The target was a carboxypeptidase regulatory-like domain-containing protein from Chitinibacteraceae.

Target sequence: MTRFRKMGTYGALWLALAAPLFAADPAAQPNFVTGGVGDEELASLNAVKPQYNVRLLLTQKDGAYIAGVPVTIVDRKGATVLEAESKGPHLFVQLPDGSYRISATYEGKTLARSVSVKGNAARNVHFAW

Starting nanobody (VHH), numbered sequentially along the chain: EVQLVESGGGLVQAGGSLRLSCAASGFSFSGAIATWYRQAPGKEREWVAAILLRGSTYYADSVKGRFTISRDNSKNTVYLQMNSLKPEDTAVYYCNVFVLLVGRPLEEYWGQGTQVTVSS

Modelled complex:
Amino acid sequence: MTRFRKMGTYGALWLALAAPLFAADPAAQPNFVTGGVGDEELASLNAVKPQYNVRLLLTQKDGAYIAGVPVTIVDRKGATVLEAESKGPHLFVQLPDGSYRISATYEGKTLARSVSVKGNAARNVHFAW
Amino acid sequence: EVQLVESGGGLVQAGGSLRLSCAASGFSFSGAIATWYRQAPGKEREWVAAILLRGSTYYADSVKGRFTISRDNSKNTVYLQMNSLKPEDTAVYYCNVFVLLVGRPLEEYWGQGTQVTVSS
Repeated sequence: MTRFRKMGTYGALWLALAAPLFAADPAAQPNFVTGGVGDEELASLNAVKPQYNVRLLLTQKDGAYIAGVPVTIVDRKGATVLEAESKGPHLFVQLPDGSYRISATYEGKTLARSVSVKGNAARNVHFAW
Repeated sequence: EVQLVESGGGLVQAGGSLRLSCAASGFSFSGAIATWYRQAPGKEREWVAAILLRGSTYYADSVKGRFTISRDNSKNTVYLQMNSLKPEDTAVYYCNVFVLLVGRPLEEYWGQGTQVTVSS
């Protein structure tokens, strides 16, 4: 459960039966994870990998992995559905069925790929700089 | 026809400020990543700042804390506020736009640049 902003008022504790403020921002992004720096993070990512149908790998051309990469995903209508920074070479996201464009920017250079998502079939995307 | 027009460059004393603008016509900034680059004489073009579709911003280490990139979608314009300018910031500054429209070829556009000169 992700929580963030509580009402800082007596109202949040006003009635035990009152639902807490839904803690999510209405523009909340889809479920995603990122990381893979070191063996322990990689193992954690591999354990949850089946829950995600879009899976990014971010490297330099020679295969060296990178982190700190801004990633943007837009849908068919041009709306941004994800805007996040990678925390390692991997970023996994669960997207509804549809057509998307995924971009990643490293040292000012933007790369992009189009993907179609249907069901739980995995879409593996490799960006290399 | 797509055009990017940079403006706001000029001569400024060290420690001064300038605000660059990049106005787009022929397309909407919606669905685009905007980036500022600069190129000093005899040097390779270098990345300065980027703003993503939801407004996340990223900066080169050399300008962090001094420069701010922003966007005004109602004016179809991206800005670079440059404060605490140094002679090392002297360069031609270029606006770059990478358009992310699903179902179309990926397109990238460059402006012609605006000169910034910072005197000692």

All structures and outcomes described here were computed, and none was measured experimentally.

## Variant 1: L106A

With L106A in CDR3, the nanobody was predicted to bind worse than the starting sequence. The leucine had rested against target residues R101 and A112, whereas the alanine variant could not be placed on the target with confidence. A methyl group was probably too short to cover that surface.

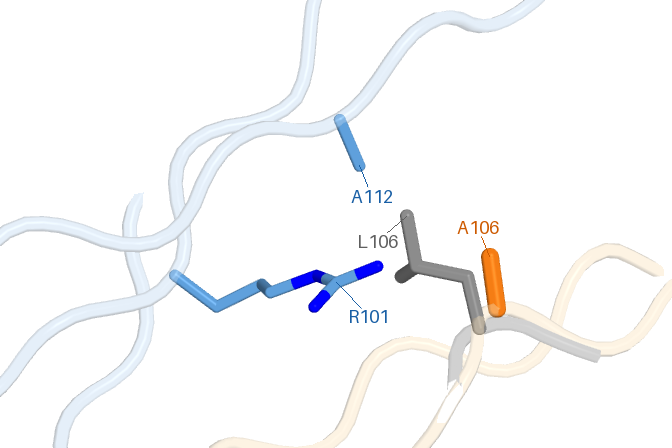
L106A beside target R101 and A112, with the old side chain in gray, the new one in orange and target residues in blue. Dashes in these pictures mark polar contacts in a single prediction; the discussion ignores those that don't recur across predictions.

## Variant 2: Y58S

The CDR2 substitution Y58S underperformed in silico. The tyrosine had lain against P70 and E85 of the target, and serine yielded no reliable model of the complex. Aromatic rings pack well against proline, and a small hydroxyl-bearing side chain presumably could not replace that contact.

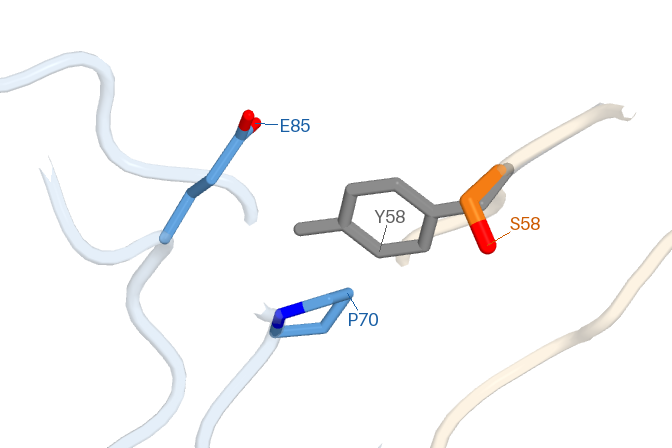
Y58S with target residues P70 and E85.

## Variant 3: L101D

L101D, in CDR3, was predicted to bind far better and became the parent sequence, the design on which further substitutions were made. Aspartate kept the leucine's backbone hydrogen bond to target R101, while binder G55 lost its backbone bond to target E83. These contacts did not explain the gain. A negative charge may have suited the nearby arginine, although no salt bridge was identified.

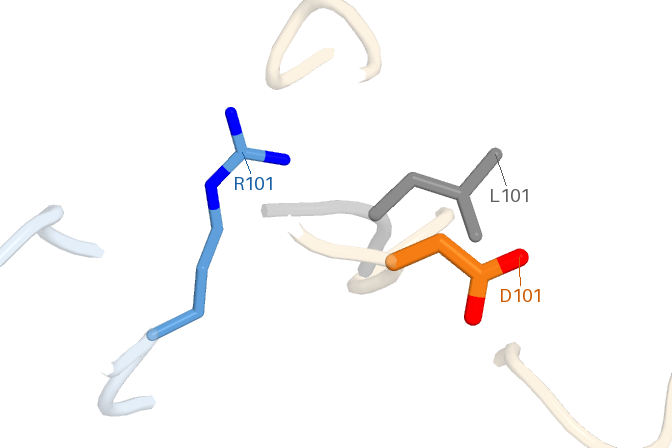
Binder substitution L101D with target residue R101.

## Variant 4: R54L

Predicted binding was essentially unchanged by R54L in CDR2, and the parent sequence was retained. Leucine gave up the arginine's hydrogen bond to the backbone of target T80, but still packed against T80 and E83 and bonded to E83 through its own backbone. The arginine's aliphatic stem therefore seemed to matter more than its charged tip.

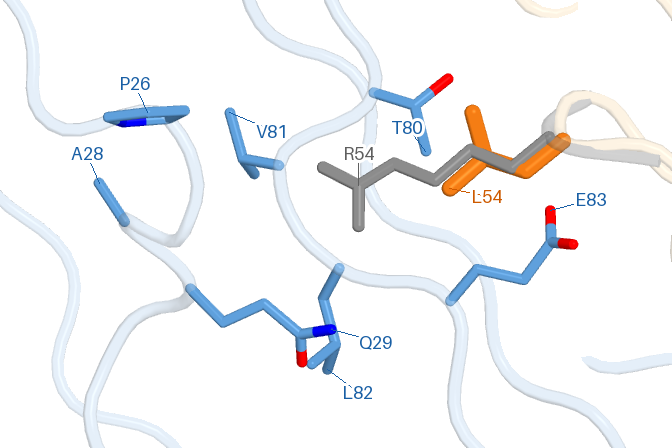
R54L with target residues including T80, V81, L82 and E83.

## Variant 5: R54Y

At the same position, R54Y underperformed by a wide margin in silico. Where arginine had engaged target T80 and E83, tyrosine left the binding mode uncertain. Given that leucine was tolerated, the likely difficulty was the broad, rigid ring rather than the loss of charge.

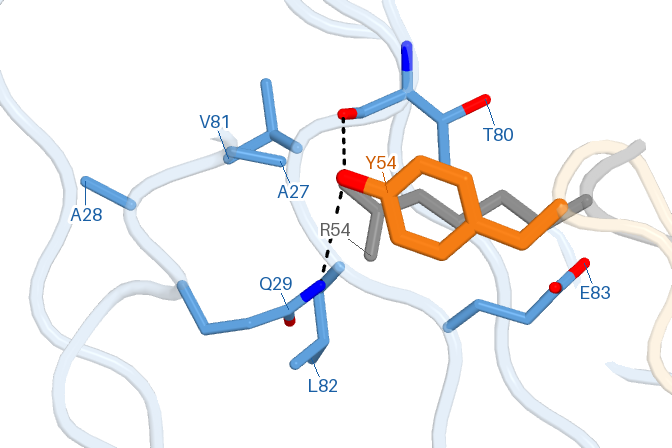
R54Y with target residues including T80, V81, L82 and E83.

## Variant 6: S56E

S56E was expected to hurt binding severely. This CDR2 serine had hydrogen-bonded to target E83 through both its backbone and its side chain, and the variant produced no dependable complex. Glutamate replaced a small hydrogen-bond donor with a longer, negatively charged group, which probably repelled the target's carboxylate.

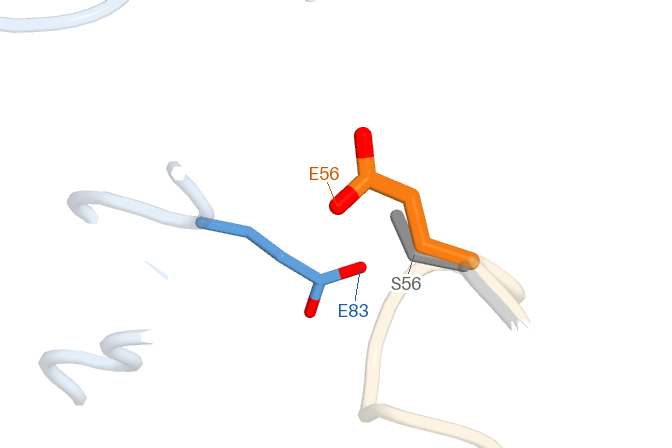
S56E, laid onto the earlier design's pose, beside target E83.

## Variant 7: L53N

The variant carrying L53N in CDR2 was predicted to bind far worse. Leucine had packed against target T72 while its backbone bonded to E83; with asparagine, no convincing arrangement emerged. The amide is similar in size but costly to remove from water, suggesting that this site favored a nonpolar side chain.

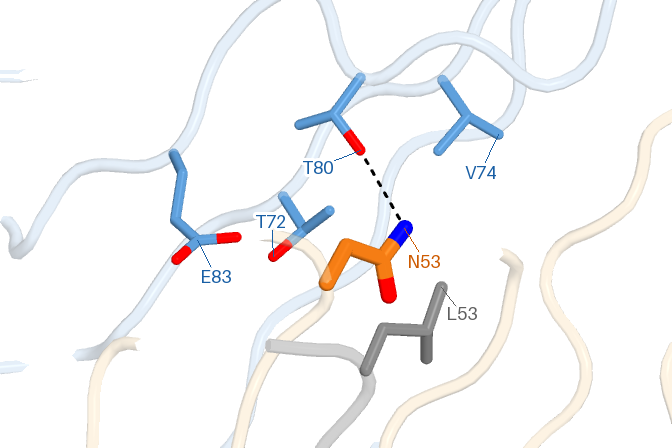
L53N with target residues T72, V74, T80 and E83.

## Variant 8: R104Y

R104Y, in CDR3, outperformed the parent sequence in silico and was carried forward alongside L101D. Tyrosine preserved the backbone hydrogen bond to target R101. Binder L100 gained a backbone bond to that same arginine, while binder V102 ceased to pack against it. Removing a positive charge near R101 may have eased repulsion and let the loop settle, since the tyrosine ring itself added no contact.

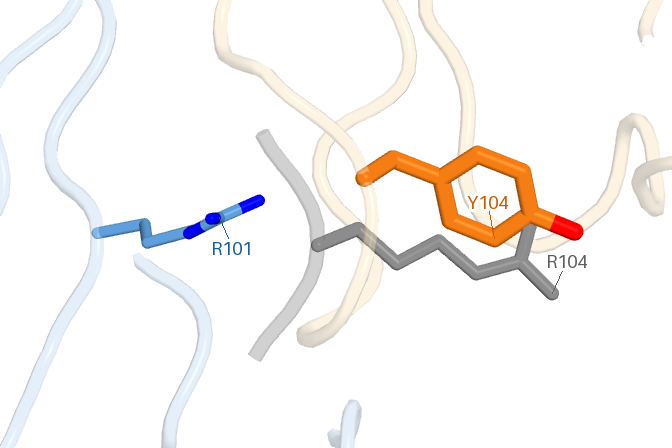
R104Y with target residue R101.

## Variant 9: R54S

R54S was expected to hurt binding. Serine formed a hydrogen bond to target E83, but the arginine's packing against T80 and E83 and its other hydrogen bonds disappeared. The losses spread along CDR2: binder L53 lost its contact with target T72, and both L53 and S56 lost backbone bonds to E83. Serine was apparently too small to brace the loop as arginine or leucine had.

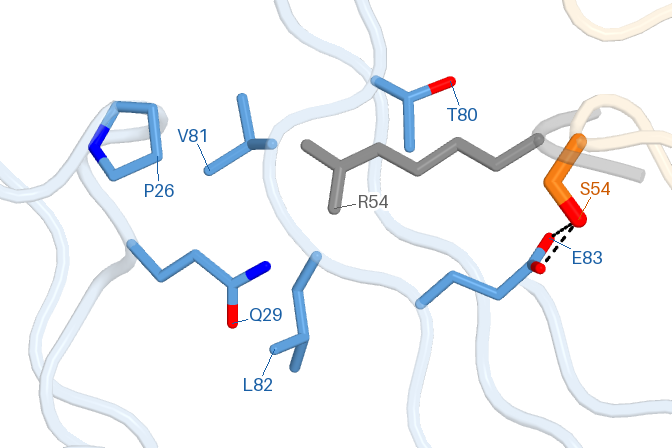
R54S with target residues including T80, V81, L82 and E83.

## Variant 10: L100Q

Predicted binding was far worse with L100Q in CDR3. The leucine had covered target T72, V74 and S103 and made a backbone hydrogen bond to target R101, but the glutamine variant had no well-defined position on the target. A polar amide was probably a poor match for this strand surface, particularly the hydrophobic V74.

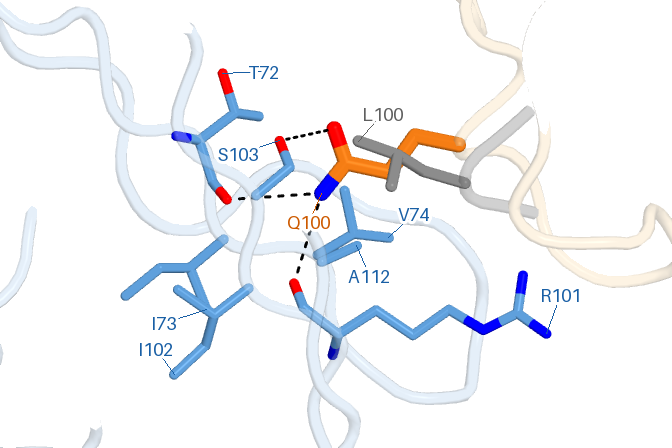
L100Q with target residues including T72, V74, R101 and S103.

## Variant 11: L106G

L106G underperformed heavily in silico. In the parent sequence, leucine contacted target R101, A112 and R113, whereas glycine only grazed R101. Binder L100 and D101 both lost their backbone hydrogen bonds to that arginine, although G55 in CDR2 regained its bond to target E83. Together with the alanine result, this suggested that a substantial side chain here helped hold CDR3 against the target.

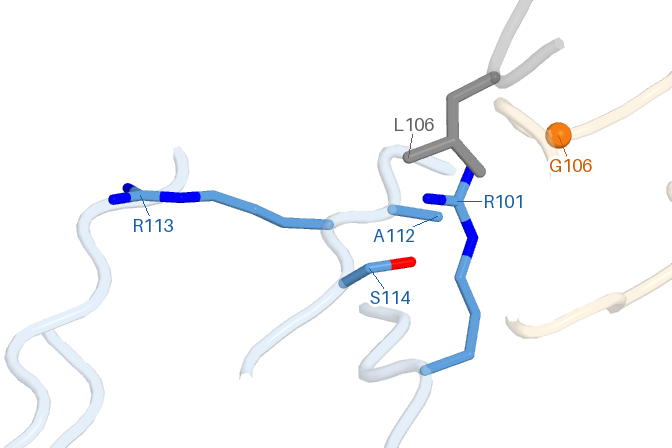
L106G with target residues R101, A112, R113 and S114.

## Variant 12: V102P

The CDR3 substitution V102P was expected to help, and it joined L101D and R104Y in the parent sequence. Valine had packed against target R76; proline kept that contact and also reached G78 in the same target loop. Because its ring restricts backbone rotation, proline may additionally have steadied CDR3 in a shape suited to the target.

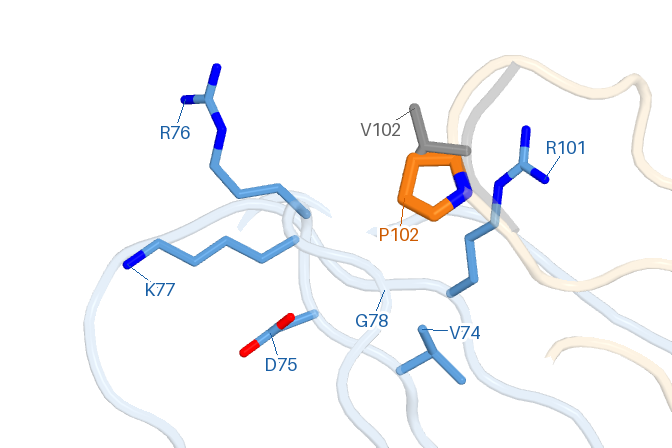
V102P with target residues including R76, K77 and G78.

## Variant 13: S28T

S28T, in CDR1, performed about as well as the parent sequence in silico and was not retained. Neither serine nor threonine made a persistent contact with the target, so the added methyl group presumably had nothing there to engage.

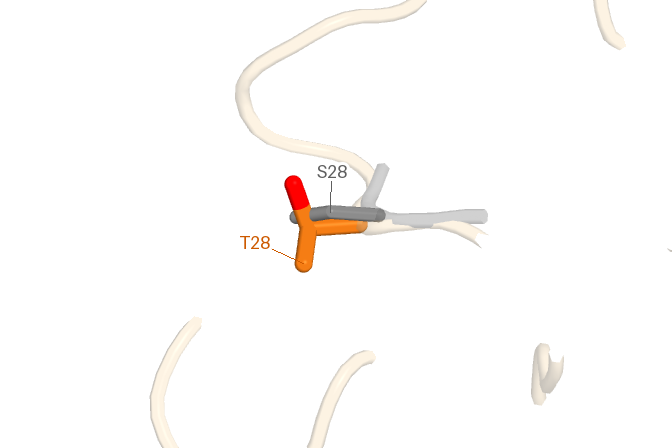
S28T, with no target residue close enough to be drawn.

## Variant 14: G31R

G31R, also in CDR1, was expected neither to help nor to hurt, and the parent sequence stood. Glycine had made no lasting contact, whereas arginine hydrogen-bonded to the backbone of target K77 and packed against G78. The cost of ordering a long, flexible side chain beside a positively charged loop may have offset these additions.

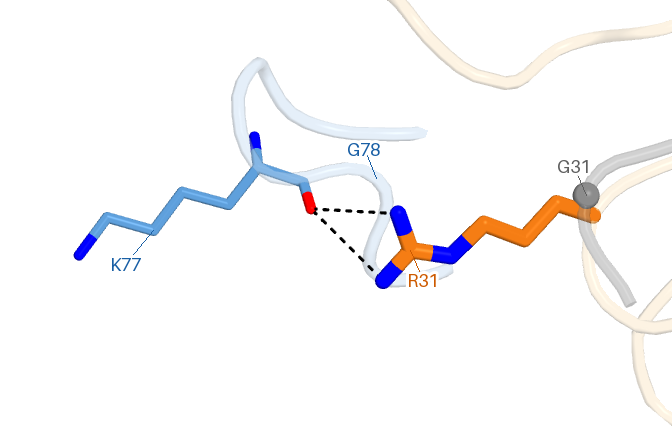
G31R with target residues K77 and G78.

## Variant 15: R54L

Repeated in the parent sequence that now included V102P and R104Y, R54L again left predicted binding about the same and was not adopted. As before, leucine lost the hydrogen bond to the backbone of target T80 but preserved the packing on T80 and E83 and the backbone bond to E83. The lost bond again appeared dispensable.

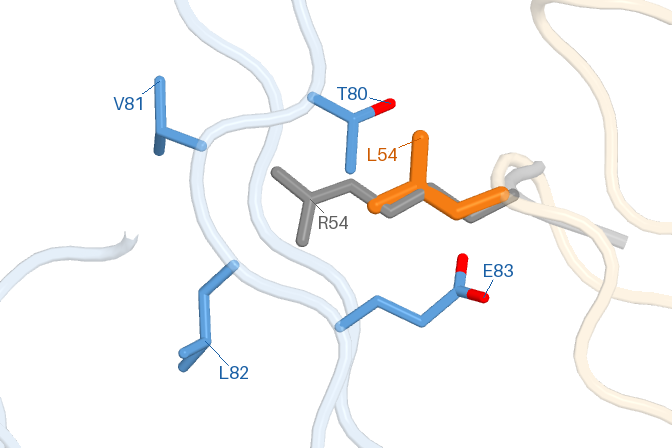
R54L with target residues T80, V81, L82 and E83.

## Variant 16: P105W

With P105W in CDR3, the nanobody was predicted to bind far worse. The proline had made no consistent target contact, yet tryptophan left the complex without a trustworthy model. Lost contacts could not account for this. The proline may instead have shaped the loop between binder Y104 and L106, both of which engaged the target.

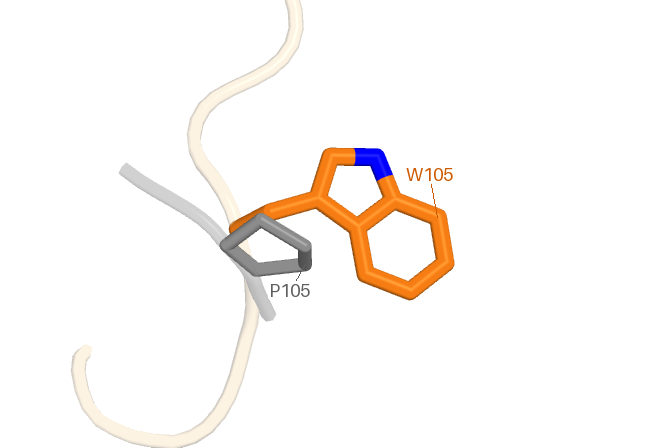
P105W, with no target residue close enough to be drawn.

## Variant 17: L106M

L106M roughly matched the parent sequence in silico, so leucine was kept. Methionine maintained the contacts with target R101, A112 and R113 and extended to S114, while binder P102 gained a contact with target V74. Unlike alanine and glycine, it apparently supplied enough hydrophobic bulk, although its longer reach brought no clear advantage.

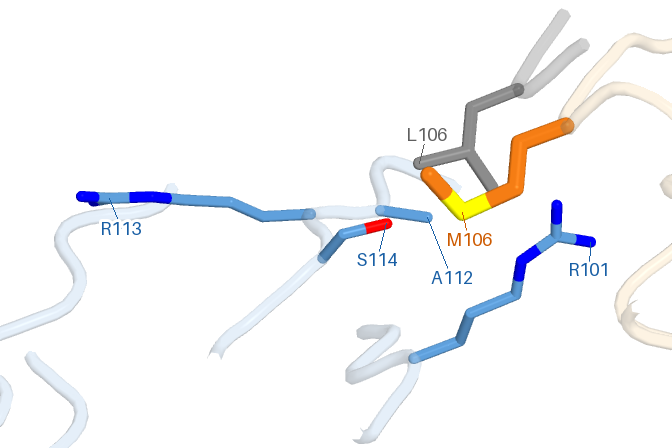
L106M with target residues R101, A112, R113 and S114.

## Variant 18: P105Q

P105Q underperformed in silico and was not carried forward. Like proline, glutamine made no sustained contact with the target, but binder L52 in CDR2 lost its packing against target P70. The direct contacts offered little explanation. Since both glutamine and tryptophan were unfavorable, proline's backbone constraint seemed the most plausible reason for the preference.

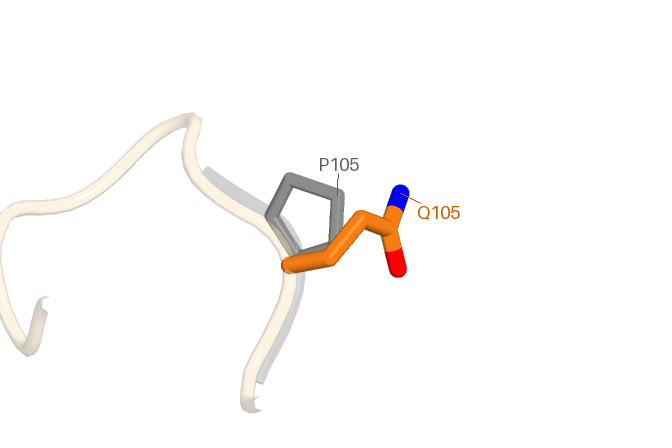
P105Q, with no target residue close enough to be drawn.

## The final design and the preferences of the target

The best design overall was variant 12, which combined L101D, V102P and R104Y. It was predicted to bind far better than the starting nanobody, and its interface was modelled with confidence.

Final sequence: EVQLVESGGGLVQAGGSLRLSCAASGFSFSGAIATWYRQAPGKEREWVAAILLRGSTYYADSVKGRFTISRDNSKNTVYLQMNSLKPEDTAVYYCNVFVLDPGYPLEEYWGQGTQVTVSS

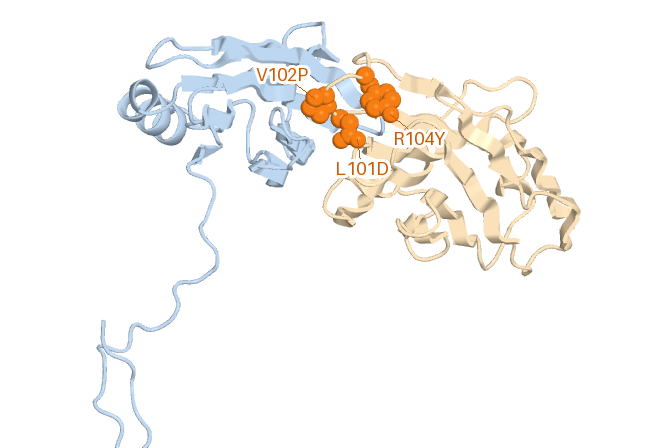
The whole final complex, with the target in pale blue, the binder in pale orange and the side chains that differ from the start as orange spheres.

In CDR3, the predictions favored hydrophobic side chains on the target's strands: L100 against target T72, V74 and S103, and leucine or methionine at binder position 106 against target R101, A112 and R113. Around target R101, which received backbone hydrogen bonds from the loop, they favored aspartate at binder position 101 and tyrosine over arginine at 104. Proline was preferred at 102, against target R76 and G78, and at 105, where its role was probably structural.

In CDR2, the predictions favored a hydrogen-bond network around target E83, including the small donor S56. This was supported by nonpolar L53 against target T72, arginine or leucine at 54 against target T80, and aromatic Y58 against target P70. Binder T35, Y37 and W47 at the target's E107–G108 loop, L52 at P70 and E83, and F98 at T110 and A112 completed the interface, but were never varied.

Additional contacts from position 31 or a longer residue at 106 brought no predicted gain. The changes to avoid, according to the predictions, were an acidic residue facing target E83, polar amides at binder positions 53 and 100, small side chains at 54, 58 and 106, a bulky ring at 54, and replacement of the proline at 105.